Researcher: The target is a MarR family DNA-binding transcriptional regulator from Paenibacillus, possibly a single domain of it: MESPLYPIYTSFREVNQTIKRILRTNAEAVGLSHVQFTILRLLKNCPGTNVTELAERMQQTNSSVSVAIEQLVGMGLVDRIRSDEDRRNVKLNLTERGTEKVKLSMNEDSHLYKQLVRILKVPPQEIQNMLDTHQKILDQLNAKEE

The starting design is a 69-residue minibinder: SDEKLIEMVVKAYKEEGKSPMEAMWVVMNKTGANKEEAKVVADALEKAFDESGSKKDQIAVQVIKSRLQ

The predicted pose of the binder on its target:
Amino acid sequence: MESPLYPIYTSFREVNQTIKRILRTNAEAVGLSHVQFTILRLLKNCPGTNVTELAERMQQTNSSVSVAIEQLVGMGLVDRIRSDEDRRNVKLNLTERGTEKVKLSMNEDSHLYKQLVRILKVPPQEIQNMLDTHQKILDQLNAKEE
Amino acid sequence: SDEKLIEMVVKAYKEEGKSPMEAMWVVMNKTGANKEEAKVVADALEKAFDESGSKKDQIAVQVIKSRLQ
């Protein structure tokens, strides 16, 4: 007989994989890789960040993020801003084109919006219960073992 | 401005028939509003319910507000 924990693990994996596929398809629809799209979304919310901070948030290497940033700069979507005081301290911002690309990629006509609003067919109380349960599970998984 | 954000979210909810979470998403994406402005928008949705909101919609706004804290 299968472990009673197996359905729990597979359910989390399936939801996460489905959301990742939706995000990847949405990125492709606007001419971006998944990594590029993720960087643009993070810069919208945290302008002036740097490669190291992005890599940490994305759980990616600095080199992979740097390659994606170089591509986004070449596309005119991201700017690098060097400090006069420390030229190794490079800050990253969206350009006007980058800001408009993010807005387009997440508007009412986007694949991302259309797929995620289907989640809202789930009653709001069930969504709240799910969020609370996820937090309880995280609390248990992060607790120190004796 | 806060006035414009409030007008947009109330229109999306009352006139366009969007759910609270849909109205929130559309307004925040369109305007680029920050977290403090998101609180203004959520409060406006909550006030809009007192006249016509369903219990489902009231719960939805409480979910939204809990994530803005």

Where do they meet?

Modeller: Mostly along target helices. All structures and outcomes here are computed by a structure prediction model and have not been tested experimentally.

On the binder's helix 2, W25 lies against the target's M106, L112, Y113 and L116 and hydrogen bonds to the M106 backbone. Binder N29 also touches M106, and hydrogen bonds to the target's K44 and the backbone of K103 and M106. Binder M21 meets target L120, binder E22 meets target V117, and binder V26 meets target E108 and Y113. From a binder loop, K18 forms a salt bridge with E108.

On the binder's helix 4, K56, I59 and A60 gather around target P124, while V63 and R67 reach the target's Q128 and L131, respectively.

Researcher: What does the first step, A60->L, do?

Modeller: Predicted binding is essentially unchanged, so the start remains the best design so far. Leucine rests against target P124 just as alanine does, finding no new partner despite its size. Elsewhere, binder E22 picks up a hydrogen bond to target Y113.

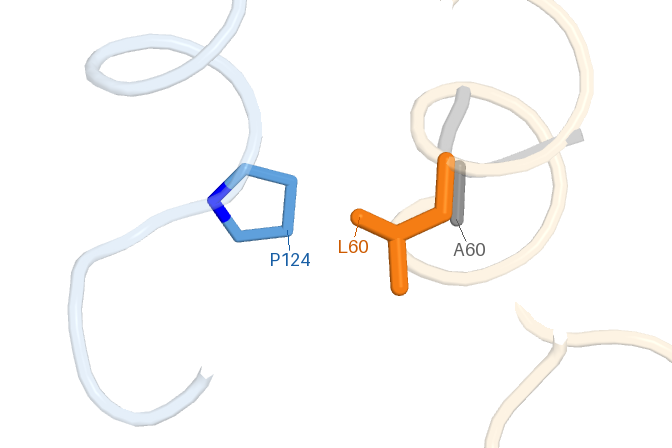
A60->L beside target P124, with the old side chain in gray, the new one in orange and the target in blue. Dashes in these pictures mark polar contacts in a single prediction; the text goes by what most predictions agree on, which may be fewer bonds.

Researcher: How about E22->H?

Modeller: That is a large predicted loss. Glutamate lies against target V117, whereas the histidine variant cannot be placed reliably on the target. This mutation comes alone, which suggests that the position needs glutamate's charge or its slim, flexible shape.

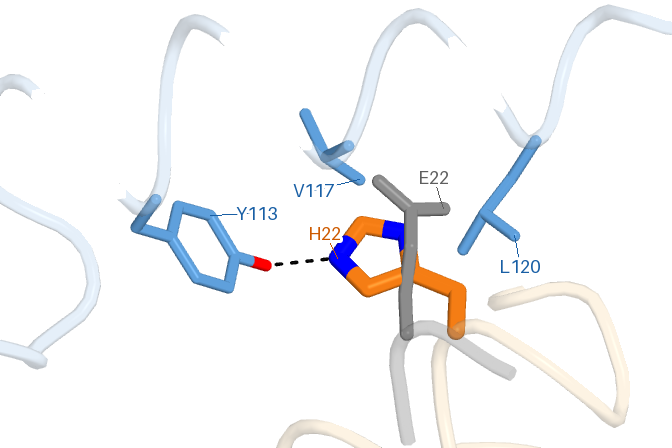
E22->H near target Y113, V117 and L120.

Researcher: What happens with V26->M + N29->Q?

Modeller: The pair is predicted to diminish binding sharply, and leaves no dependable model of the complex. Both side chains grow longer. Methionine may crowd target E108 and Y113, where valine fits, and glutamine may carry its amide past the backbone groups that asparagine bonds to.

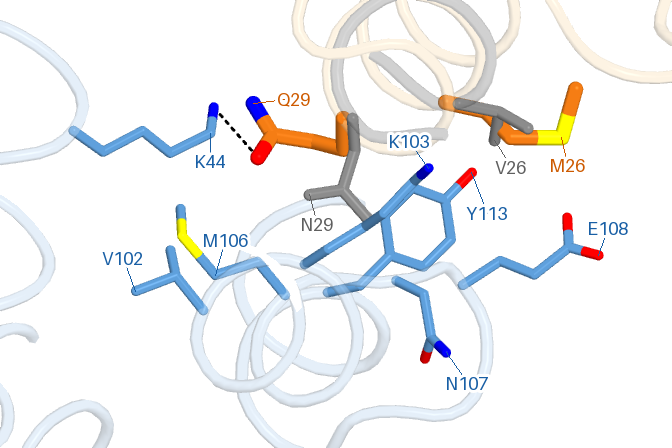
V26->M + N29->Q amid target K44, K103, M106, E108 and Y113.

Researcher: And E22->K + N29->L?

Modeller: This is a far poorer predicted binder, with an uncertain position on the target. Lysine reverses the charge beside target V117. Leucine is close to asparagine in size, but its side chain cannot hydrogen bond to target K44, K103 or M106. Either mutation could be responsible.

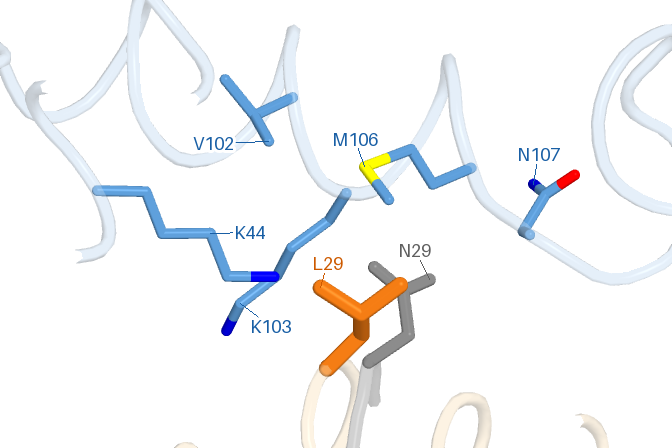
N29->L overlaid on the earlier design's pose, near target K44, K103 and M106.

Researcher: What about V26->M + N29->I?

Modeller: The predicted effect is strongly negative, and the new contacts cannot be read with confidence. Isoleucine puts a branched hydrocarbon where asparagine's amide meets the target backbone, which could leave polar groups without partners. The methionine beside target Y113 may contribute too.

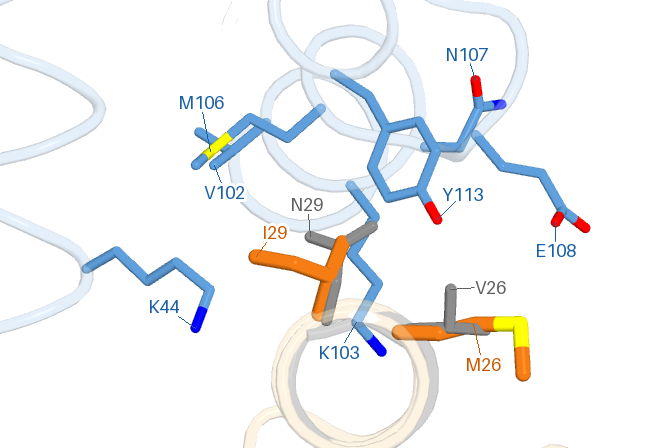
V26->M + N29->I with target K44, K103, M106, E108 and Y113.

Researcher: How does N29->R + I59->T fare?

Modeller: It brings a heavy predicted loss, with no settled binding arrangement. Arginine is much longer than asparagine and would bring positive charge near the target's K44 and K103. Threonine offers target P124 less nonpolar surface than isoleucine does. Both are plausible costs.

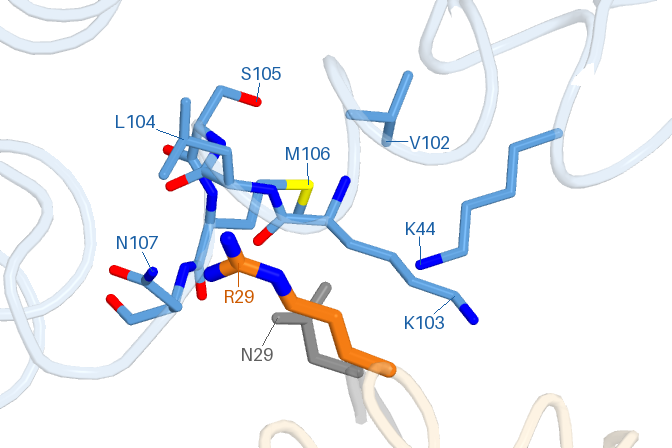
N29->R superimposed on the earlier design's pose, beside target K44, K103 and M106.

Researcher: Suppose the step is N29->Q + L68->I.

Modeller: Predicted binding falls steeply, and the complex is again unresolved. Binder L68 has no consistent target contact to lose, so suspicion falls on glutamine disturbing the hydrogen bonds of N29. An effect of isoleucine on the binder's own helix remains possible.

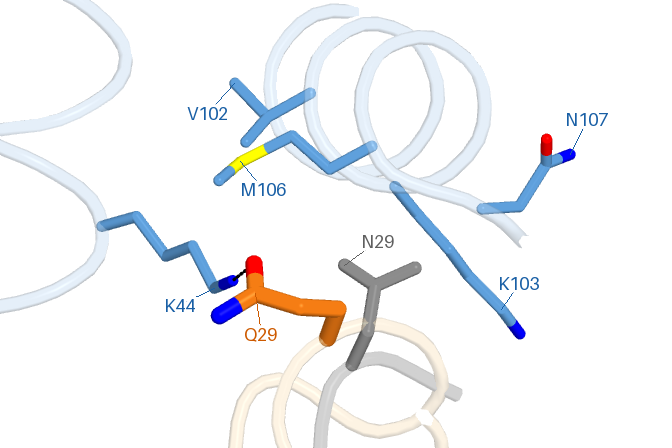
N29->Q near target K44, K103 and M106.

Researcher: What comes of M21->E + R67->S?

Modeller: A much poorer predicted binder, whose placement is unreliable. Methionine gives target L120 a nonpolar partner, a role that suits charged glutamate badly. Serine is probably too short to reach target L131 as arginine does. The two effects cannot be separated here.

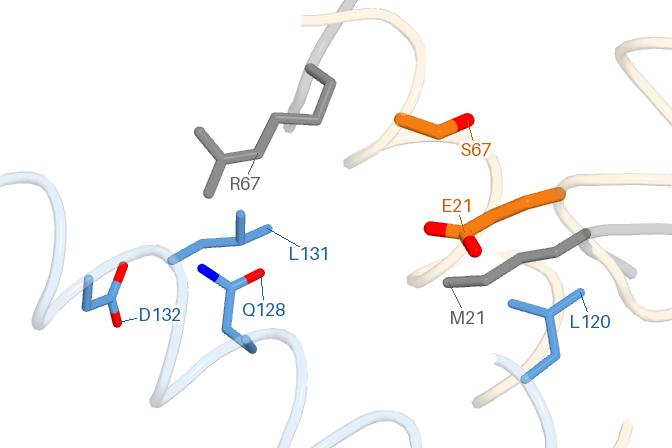
M21->E + R67->S laid over the earlier design's pose, with target L120, Q128, L131 and D132.

Researcher: And I59->K + R67->K?

Modeller: These are predicted to diminish binding, though less severely. No trustworthy pose emerges. Lysine keeps the positive charge near target L131, but at binder position 59 it replaces a hydrophobic neighbour of target P124 with a charged one, which may suit the proline ring less well.

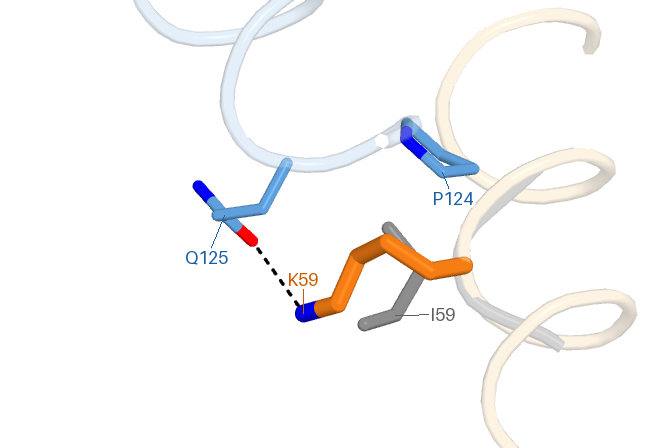
I59->K beside target P124 and Q125.

Researcher: What does V26->M + A60->V give?

Modeller: A large predicted loss, without a clear bound arrangement. Binder position 60 tolerates the larger leucine beside target P124, so methionine near target E108 and Y113 seems the likelier cause. Still, valine branches close to the backbone and is less comfortable in a helix than leucine.

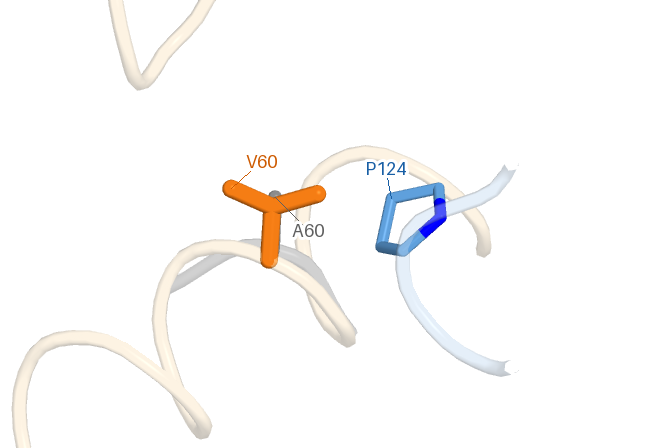
A60->V placed on the earlier design's pose, next to target P124.

Researcher: How about V26->Y + I59->Q?

Modeller: The predicted effect is very negative, and where this variant sits is unclear. Tyrosine may be too bulky for valine's place against target E108 and Y113, while glutamine would make the contact with target P124 more polar.

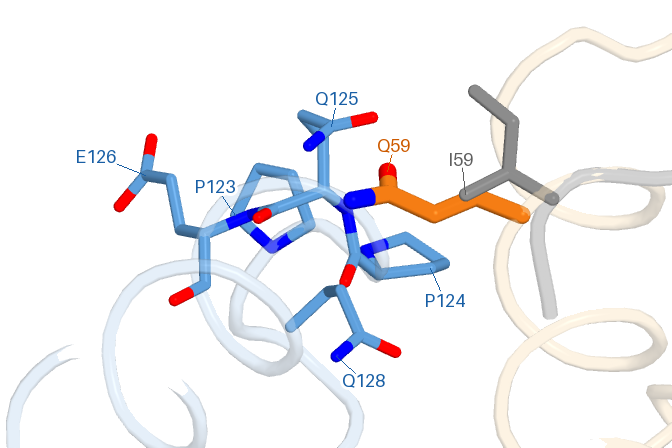
I59->Q overlaid on the earlier design's pose, near target P124, Q125 and Q128.

Researcher: What about E22->W alone?

Modeller: It is predicted to diminish binding greatly, so the start is still the best design so far. A hydrophobic ring might seem a good partner for target V117, yet no convincing complex results. Together with the histidine variant, this suggests that rings are poor substitutes for this glutamate.

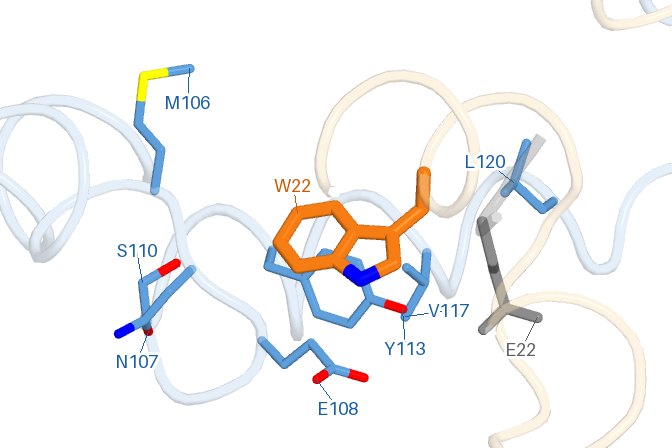
E22->W set on the earlier design's pose, among target E108, Y113, V117 and L120.

Researcher: What happens with A60->L + V63->I?

Modeller: That is a predicted gain, and it becomes the best design so far. Leucine stays against target P124. Isoleucine, one carbon larger than valine, keeps the contact with target Q128 and also reaches I127. Meanwhile, binder W25 loses its packing against target M106, though not the backbone hydrogen bond, and binder N29 loses its bond to target K44.

Since A60->L alone changes little, the added nonpolar reach of I63 probably explains the gain, perhaps with help from L60. Both mutations carry forward.

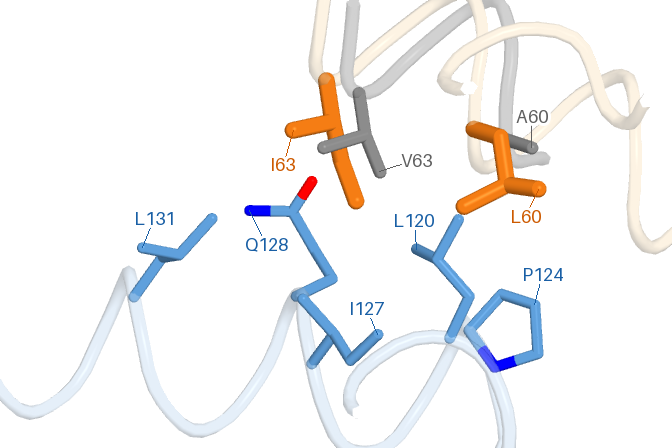
A60->L + V63->I with target L120, P124, I127, Q128 and L131.

Researcher: On that background, what does W25->M + N29->W do?

Modeller: It makes a far poorer predicted binder, with no well-defined pose. Methionine lacks both the broad ring that covers target L112, Y113 and L116 and the ring NH that bonds to the M106 backbone. Tryptophan at binder position 29 is unlikely to reproduce asparagine's compact hydrogen bonding.

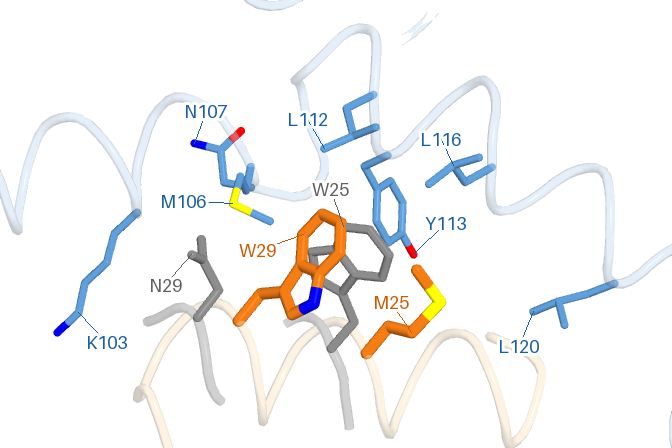
W25->M + N29->W amid target K103, M106, L112, Y113 and L116.

Researcher: And E22->W + N29->Y?

Modeller: The predicted loss is large, and the variant's contacts are uncertain. In the best design so far, E22 touches target Y113 and V117 and hydrogen bonds to Y113, while N29 bonds to the target backbone. Bulky rings could disrupt both sites, but E22->W is already costly alone, so tyrosine's share is unknown.

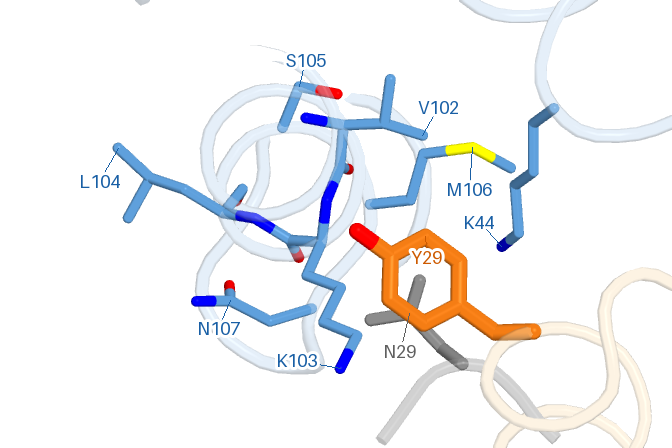
N29->Y superimposed on the earlier design's pose, near target K44, K103 and M106.

Researcher: How does F49->A + K56->D fare?

Modeller: It is predicted to boost binding greatly, and both mutations join the best design so far. Aspartate touches target P124, as lysine does. Binder position 49, on helix 3, has no lasting target contact with either side chain. Binder N29 regains its hydrogen bond to target K44, but the contacts hardly explain so large a change. Altered packing within the binder or the charge reversal might matter, and neither is tested alone.

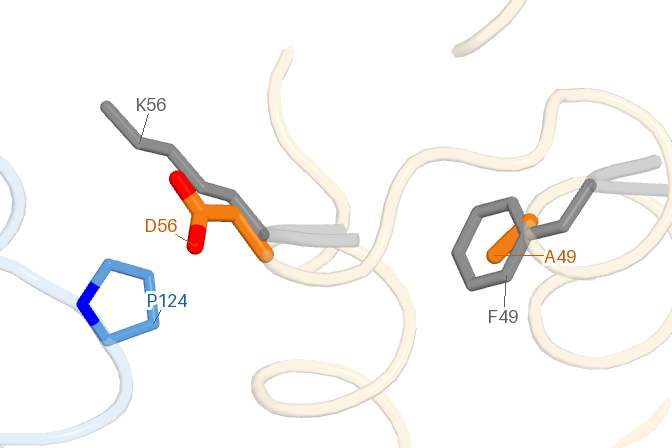
F49->A + K56->D, shown with target P124.

Researcher: What comes of K18->W + R67->L?

Modeller: The predicted effect is negative, so neither is kept. Tryptophan lies against target E108 but cannot form lysine's salt bridge. Binder E22 also loses its packing against target Y113 and V117, as does binder N29 against target K103. By now binder position 67 has no stable target contact as arginine or leucine, which points toward K18->W as the cause.

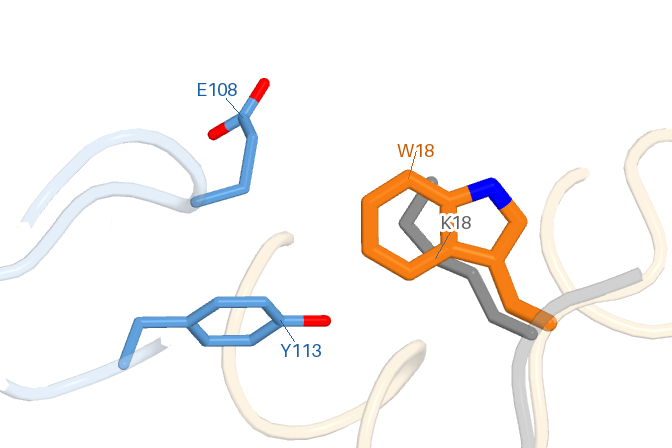
K18->W beside target E108 and Y113.

Researcher: And S66->K?

Modeller: This is a better predicted binder, and the mutation is kept. Serine makes no persistent target contact, whereas lysine just grazes target D132. Attraction between their opposite charges may help, though so faint a contact is an incomplete explanation. The gain comes even as binder N29 loses its bond to target K44 and binder I63 its contact with target I127.

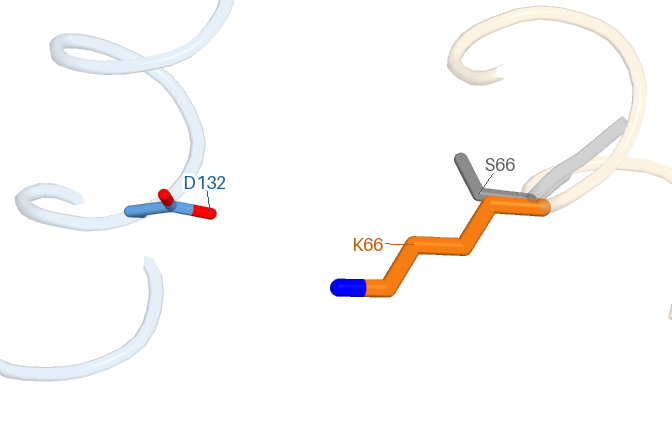
S66->K near target D132.

Researcher: Which design is best overall?

Modeller: The one carrying F49->A + K56->D + A60->L + V63->I + S66->K. It is a far better predicted binder than the start, and its interface is modelled with confidence. Its sequence is: SDEKLIEMVVKAYKEEGKSPMEAMWVVMNKTGANKEEAKVVADALEKAADESGSKDDQILVQIIKKRLQ

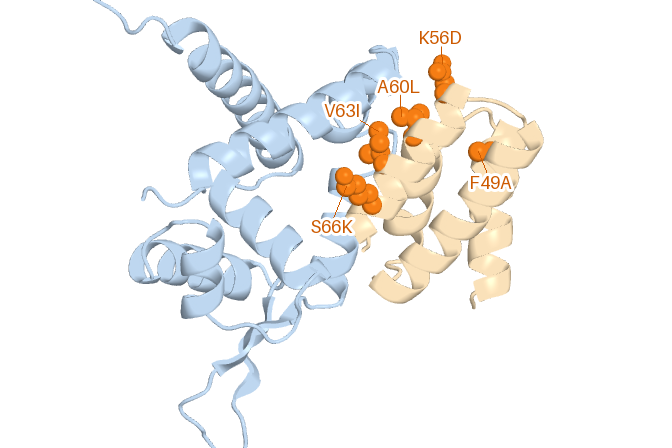
The whole final complex, with the target in pale blue, the binder in pale orange and side chains that differ from the start as orange spheres.

Researcher: So what does this target want from a binder?

Modeller: On helix 2, the predictions favor keeping tryptophan at 25 against target L112, Y113 and L116, and the short amide of asparagine at 29 against the target's K103 and M106 backbone. Around them, they favor nonpolar M21 by target L120, compact V26 and hydrogen-bonding E22 by target Y113, and the loop's positive K18 opposite target E108.

On helix 4, they favor hydrophobic side chains at 59 and 60 around target P124, isoleucine at 63 against target Q128 and L131, and lysine at 66 near target D132. Aspartate at binder position 56 and alanine at 49 are favored as a pair.

They argue against rings at binder position 22, larger residues at 26, polar ones at 21 or 59, and replacing K18, W25 or N29. Only the warning about position 22 rests on single mutations. The others are inferred from pairs.